# Reshaping a minibinder for a DUF7214 domain-containing protein

Target, a DUF7214 domain-containing protein or one domain of it: MSITITRHAGPLDLVRIRACDERSTIAMALEVNLSQFGGDRYWQIAVIRSAPGLLEPVTYPRIDDERDAETWIRYLAELVLRAEQAEAVTQ

Starting minibinder, 65 residues: DVEQEAVNILVLIADADPKSSRQIRAIANRIEAFKRKWENHPKYGKQARKYVKLLRRLLREKAAQ

Structure prediction before any mutation:
Amino acid sequence: MSITITRHAGPLDLVRIRACDERSTIAMALEVNLSQFGGDRYWQIAVIRSAPGLLEPVTYPRIDDERDAETWIRYLAELVLRAEQAEAVTQ
Amino acid sequence: DVEQEAVNILVLIADADPKSSRQIRAIANRIEAFKRKWENHPKYGKQARKYVKLLRRLLREKAAQ
């Protein structure tokens, strides 16, 4: 099984990086830039693919470095895949 | 917190399929619920209204892709 990281700076100027397997996006990091509100720039982590009960409730830290955000989403994607494999075995 | 709730909607906009009217409508409904929750808050209402403006603009731009 293999996780691919892709970076997008799309037409909305929303910079995001995605951790995907061959099926779909598992987790992503979105650059939050709300400078008009005086806020710092940071990376918001999101798990896109549901894993039964594994990641709830989860509070993600605000991450200021893109390489750290990539590490986080890769790690979370691996956890989701392991949870899916474990669920498949118990059925 | 008001900023985190706005950012959660921003994530949904970023992930949405621009051709899915169902997803676009669902996000629009989330923005309106966020507005109703925060817009009259004595401390955060002004900030919430600014977030609503931004989120609506971004959703319109997403749908136009």

The target site lies across β-strands and their loops. Hydrophobic residues such as Met28, Leu30 and Val32 share the strands with Arg16, Arg18 and Gln44, while the loops supply Leu12, Leu34, Phe37, Ile48 and Arg62. The binder meets them with helices 1 and 3. All structures and effects of replacements described here come from computational predictions, not measurements.

## D15F/Y51W

What is the predicted effect of D15F/Y51W on binding?

Result: Negative. In the starting binder, Asp15 rests on target Ile48, and Tyr51 on target Leu34 and Phe37. The variant cannot be placed reliably. Either larger side chain may crowd its site.

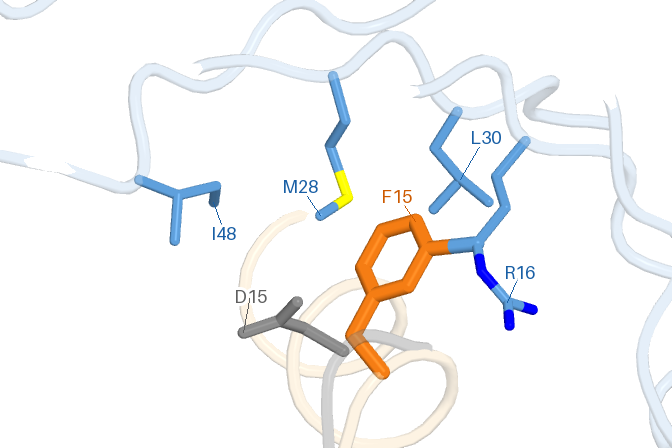
D15F, with the old side chain gray, the new one orange, and target Arg16, Met28, Leu30 and Ile48 blue. The close-ups each come from a single predicted structure, whose polar contacts are dashed; the text counts only contacts that most of the models share.

## K50P/E61R

Is K50P/E61R predicted to bind more tightly than the starting design?

Result: No, far less tightly. Binder Lys50 and Glu61 originally touch target Phe37 and Leu12, respectively, and no dependable arrangement emerges after replacement. Proline may disrupt helix 3, although the charge reversal could also matter.

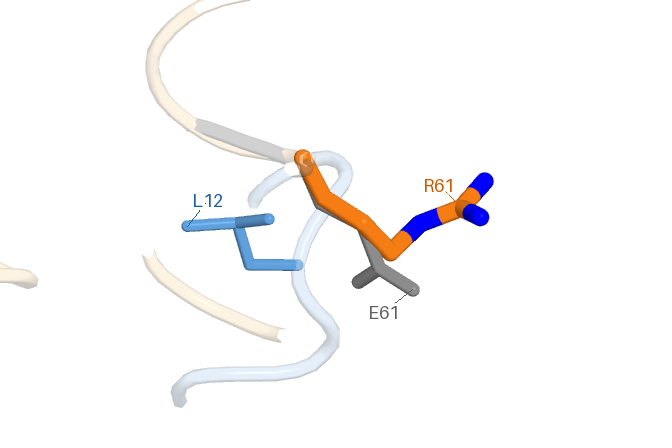
E61R beside target Leu12, with the variant overlaid on the earlier pose.

## V7T/V11I

Is the modelled effect of V7T/V11I on affinity positive, negative or null?

Result: Strongly negative. On helix 1, Val7 sits against target Val32 and Gln44, and Val11 against target Met28. The variant's placement is uncertain, perhaps because threonine brings a hydroxyl into a packed spot or isoleucine fits awkwardly.

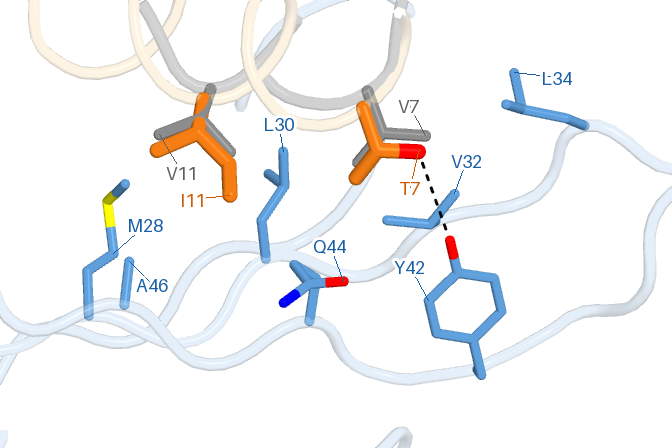
V7T/V11I near target Met28, Val32 and Gln44.

## L54H/K62L

How is L54H/K62L expected to affect binding?

Result: Positively, and both replacements carry forward. On helix 3, His54 packs against target Phe37, which Leu54 only grazes. Leu62 keeps the lysine's contact with target Leu12 while removing a positive charge near target Arg16. Ring packing, reduced repulsion or both may outweigh binder Val11's lost contact with target Met28.

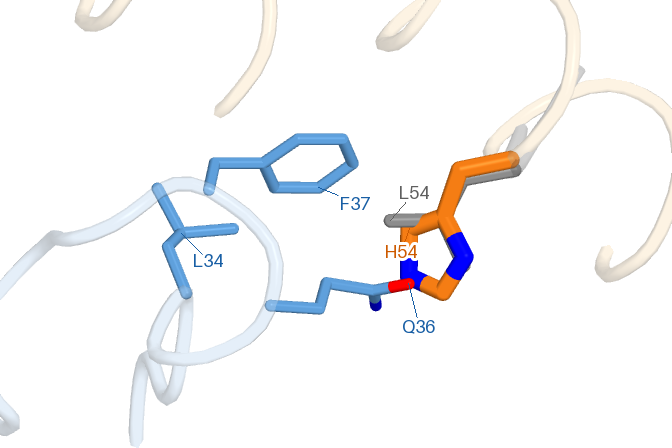
L54H near target Leu34, Gln36 and Phe37.

## V7G/L58Y

Is V7G/L58Y predicted to bind more tightly than the best design so far?

Result: No, much less tightly. Glycine removes the side chain lying against target Val32 and Gln44 and may loosen helix 1. Tyrosine adds bulk where binder Leu58 skims target Leu12. With no trustworthy pose, the cause stays open.

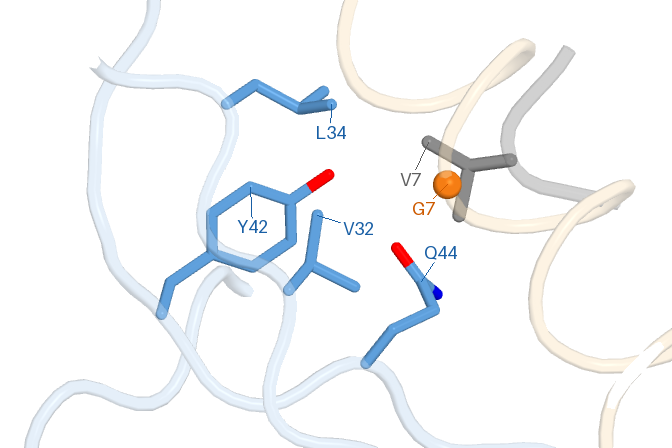
V7G near target Val32, Leu34, Tyr42 and Gln44.

## L62F/Q65Y

Is the computed effect of L62F/Q65Y on affinity positive, negative or null?

Result: Negative. Binder Phe62 meets target Pro11 instead of Leu12, and terminal Tyr65 touches Pro11 as glutamine does. Binder Leu58 and Glu61 gain contact with target Leu12, so the contacts offer no clear explanation.

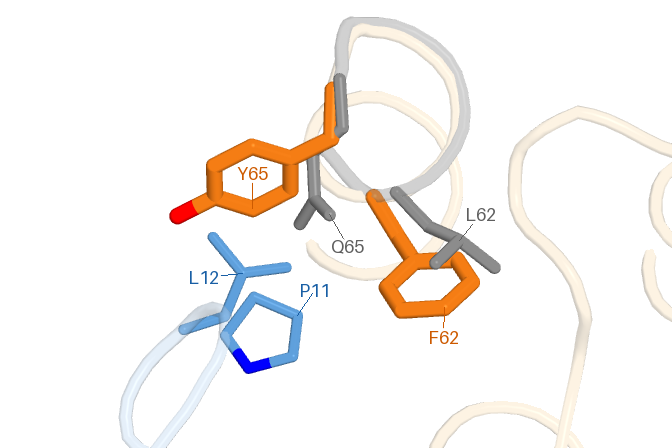
L62F/Q65Y beside target Pro11 and Leu12.

## A14W/Q65Y

What is the predicted effect of A14W/Q65Y on binding?

Result: Strongly negative. Ala14 on helix 1 nestles against target Leu30, and its backbone hydrogen-bonds to target Arg16. The variant finds no convincing position. Tryptophan probably prevents this close approach, though Q65Y may contribute.

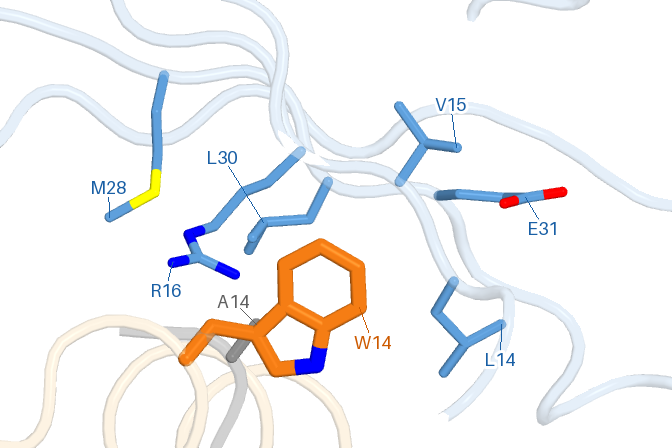
A14W among target Leu14, Arg16, Met28 and Leu30.

## K19H/Q47L

Is K19H/Q47L expected to bind more tightly than the best design so far?

Result: Yes, more tightly, and both replacements stay. Binder loop residue 19 makes no lasting target contact in either form. On helix 3, Leu47 only brushes target Phe37, as glutamine does. A hydrophobic neighbour may suit that ring, but the contacts do not explain the gain.

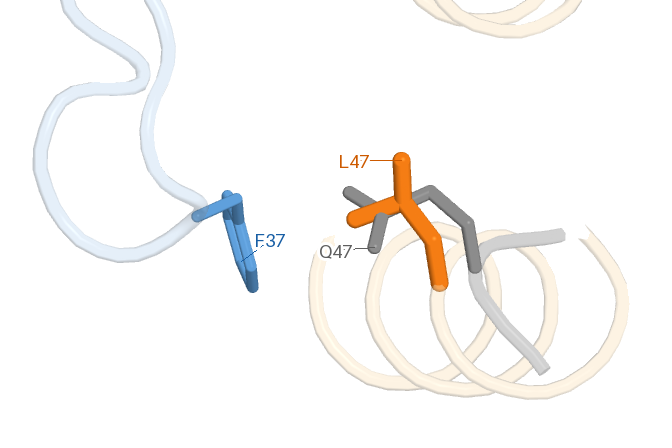
Q47L beside target Phe37.

## A14L

Is the modelled effect of A14L on affinity positive, negative or null?

Result: Strongly negative. Binder Ala14 now lies against target Arg16 and Leu30, with backbone hydrogen bonds to target Arg16 and Arg18. Leucine alone is enough to make the pose unreliable. Together with the tryptophan variant, this suggests room for only a small side chain.

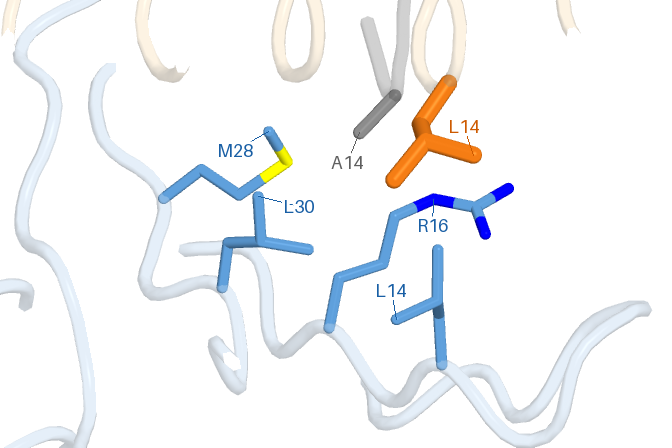
A14L among target Leu14, Arg16, Met28 and Leu30.

## L47R/Q65K

How is L47R/Q65K expected to affect binding?

Result: Very negatively. Binder residue 47 still grazes target Phe37 and residue 65 still meets target Pro11, but Ala14 loses its packing against target Arg16. Added positive charge may be unwelcome, though these small contact changes explain little.

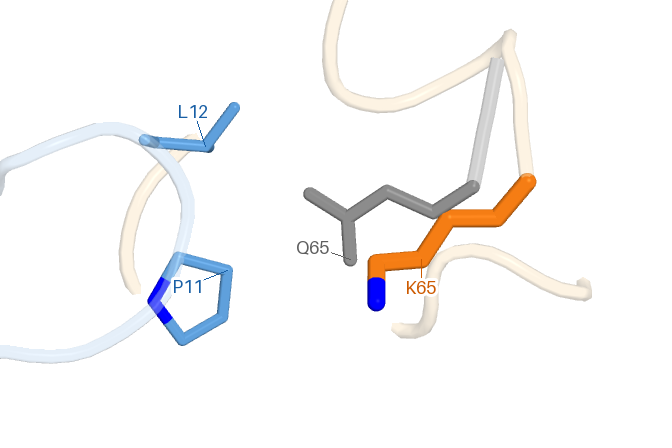
Q65K beside target Pro11 and Leu12.

## L47V/K50F

Is L47V/K50F predicted to bind more tightly than the best design so far?

Result: No, far less tightly. Binder residues 47, 50 and 54 all lose touch with target Phe37, and Phe50 only skims target Gln36. Helix 3 apparently loses much of its hold on this loop, and a new contact between binder Val11 and target Ala46 does not compensate.

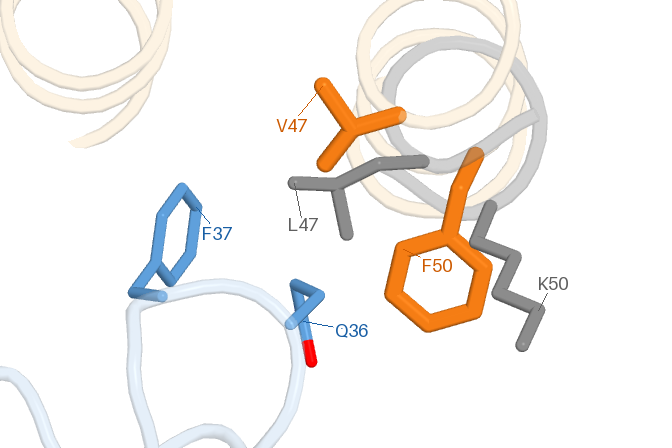
L47V/K50F near target Gln36 and Phe37.

## E3R/L47I

Is the computed effect of E3R/L47I on affinity positive, negative or null?

Result: Negative. Glu3 on helix 1 rests on target Leu34 and forms a salt bridge with target Arg62. Arginine trades these for probable repulsion. Binder Ile47 also slips from target Phe37, and Ala14 stops packing against target Arg16, so charge may not be the only cause.

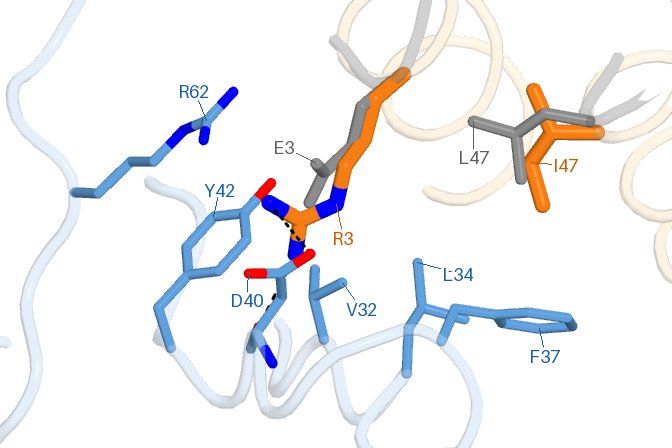
E3R/L47I with target Leu34, Phe37 and Arg62.

## A6F

What is the predicted effect of A6F on binding?

Result: Positive, and it carries forward. Ala6 on helix 1 has no consistent target contact, whereas phenylalanine reaches target Leu34 and Phe37. The ring probably covers hydrophobic surface that alanine cannot. Binder Gln4 also gains a hydrogen bond to target Arg62, while binder Leu10 loses its packing against target Leu14 and Leu30.

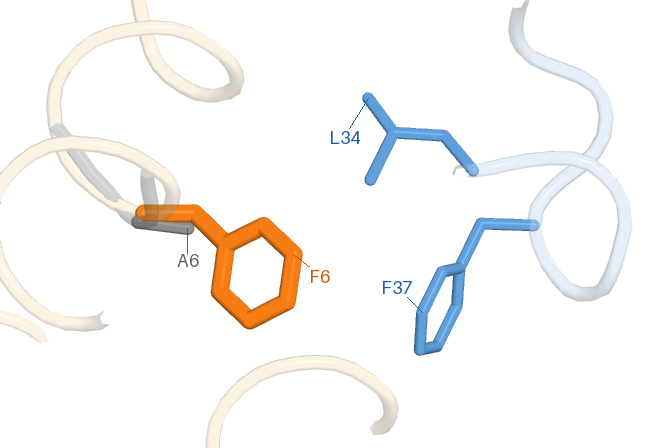
A6F beside target Leu34 and Phe37.

## E3V/L62I

Is E3V/L62I expected to bind more tightly than the best design so far?

Result: No, much less tightly. Target Arg62 loses both its salt bridge to binder Glu3 and its hydrogen bond to binder Gln4. Val3 hardly reaches target Leu34, and Ala14 no longer packs against target Arg16. Binder Ile62 keeps the contact with target Leu12, making position 3 the likelier cause.

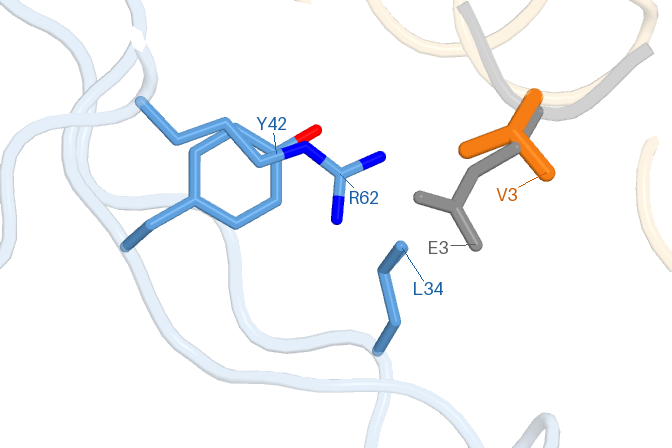
E3V near target Leu34, Tyr42 and Arg62.

## Q23A

Is the modelled effect of Q23A on affinity positive, negative or null?

Result: Essentially null, so the binder keeps Gln23. Neither side chain at this helix 2 position steadily touches the target, which probably explains the indifference.

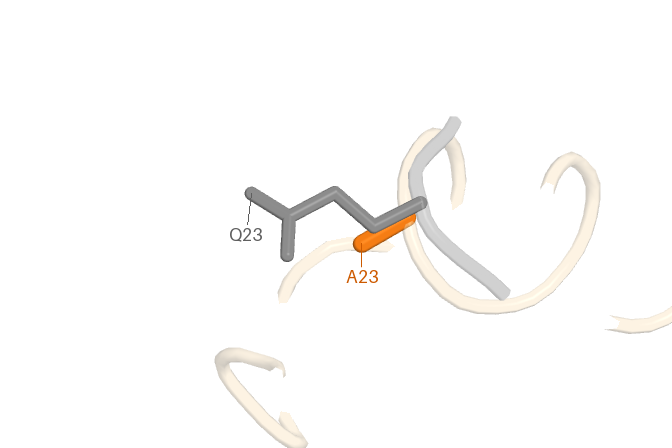
Q23A, with no target residue close enough to draw.

## E3P/Q65E

How is E3P/Q65E expected to affect binding?

Result: Very negatively. Binder Pro3 merely brushes target Leu34, and the links from binder positions 3 and 4 to target Arg62 disappear again. Glu65 still touches target Pro11, so the missing salt bridge is a plausible cause, though it is not isolated.

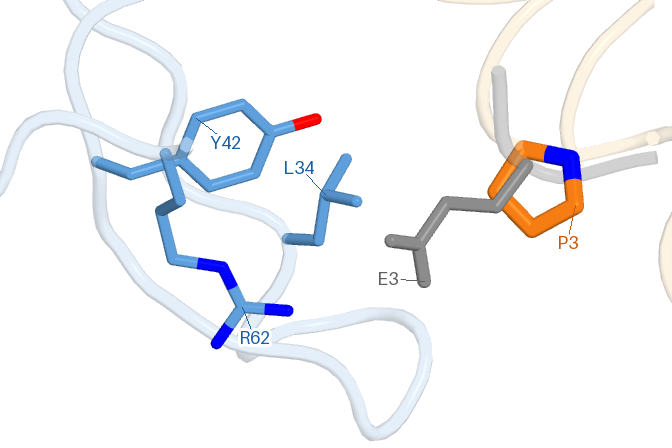
E3P near target Leu34, Tyr42 and Arg62.

## V11F/D15N

Is V11F/D15N predicted to bind more tightly than the best design so far?

Result: No, about as tightly, and neither replacement stays. Where binder Val11 makes only glancing contact, Phe11 spreads over target Met28, Leu30, Gln44, Ile45, Ala46 and Ile48. Binder Asn15 keeps target Ile48 and adds Met28, and binder Glu3 hydrogen-bonds to target Tyr42. Broader contact does not guarantee better predicted binding.

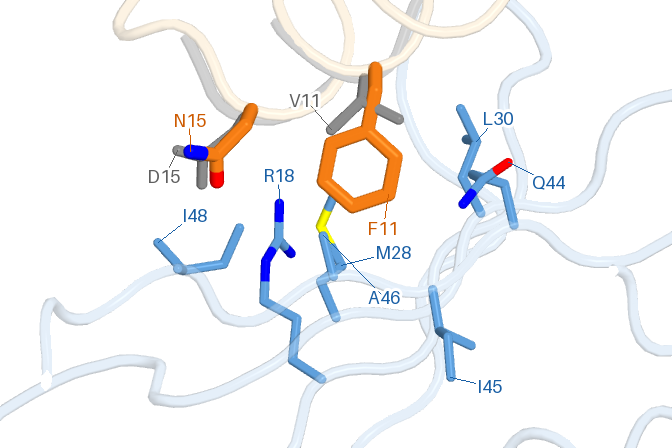
V11F/D15N near target Met28, Leu30, Gln44, Ala46 and Ile48.

## F6L/Y51Q

Is the computed effect of F6L/Y51Q on affinity positive, negative or null?

Result: Strongly negative. Binder Leu6 still meets target Leu34 and Phe37, but Gln51 gives up tyrosine's packing against Phe37 and only grazes target Gln36. Binder Lys50 also leaves that ring as Val2 and Glu3 move onto it, and Ala14 loses target Leu30. Removing one or both aromatic side chains seems to shift the interface.

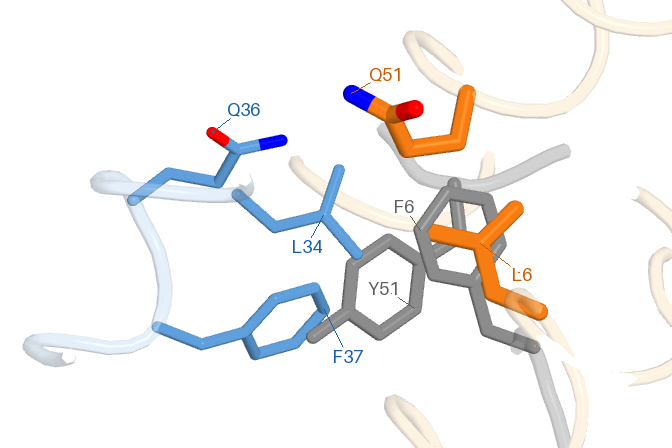
F6L/Y51Q near target Leu34, Gln36 and Phe37.

## A6F/K19H/Q47L/L54H/K62L together

The best design overall carries these replacements and is predicted to bind far better than the start, with a confidently modelled interface.

Final sequence: DVEQEFVNILVLIADADPHSSRQIRAIANRIEAFKRKWENHPKYGKLARKYVKHLRRLLRELAAQ

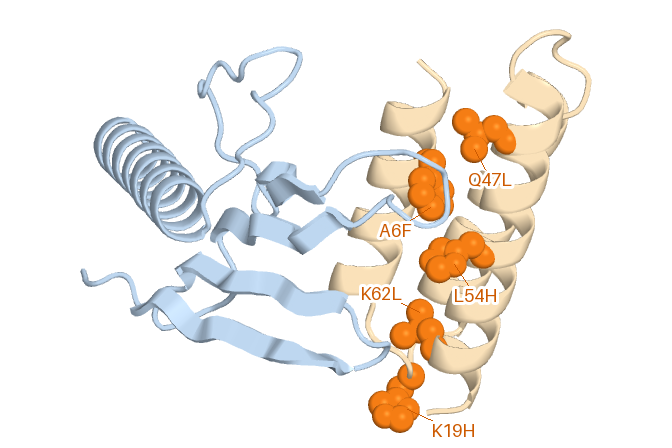
The final complex, with the target pale blue, the binder pale orange and the replaced side chains as orange spheres.

## What does this target want from a binder?

On helix 1, the predictions favor acidic Glu3 and hydrogen-bonding Gln4 facing target Arg62, a large hydrophobic Phe6 against target Leu34 and Phe37, and compact Val7 against target Val32 and Gln44. They also favor small Ala14, whose backbone reaches target Arg16 and Arg18.

On helix 3, they favor surrounding target Phe37 with the aliphatic chains of Leu47 and Lys50 and the rings of Tyr51 and His54. Farther along, uncharged Leu62 meets target Leu12, and terminal Gln65 meets target Pro11. Of these preferences, only those at binder positions 6 and 14 rest on single replacements.

The predictions disfavor bulk at binder position 14. Less certainly, they argue against removing the acid at 3, putting glycine or threonine at 7, placing proline within helix 3, or loosening the cluster around target Phe37.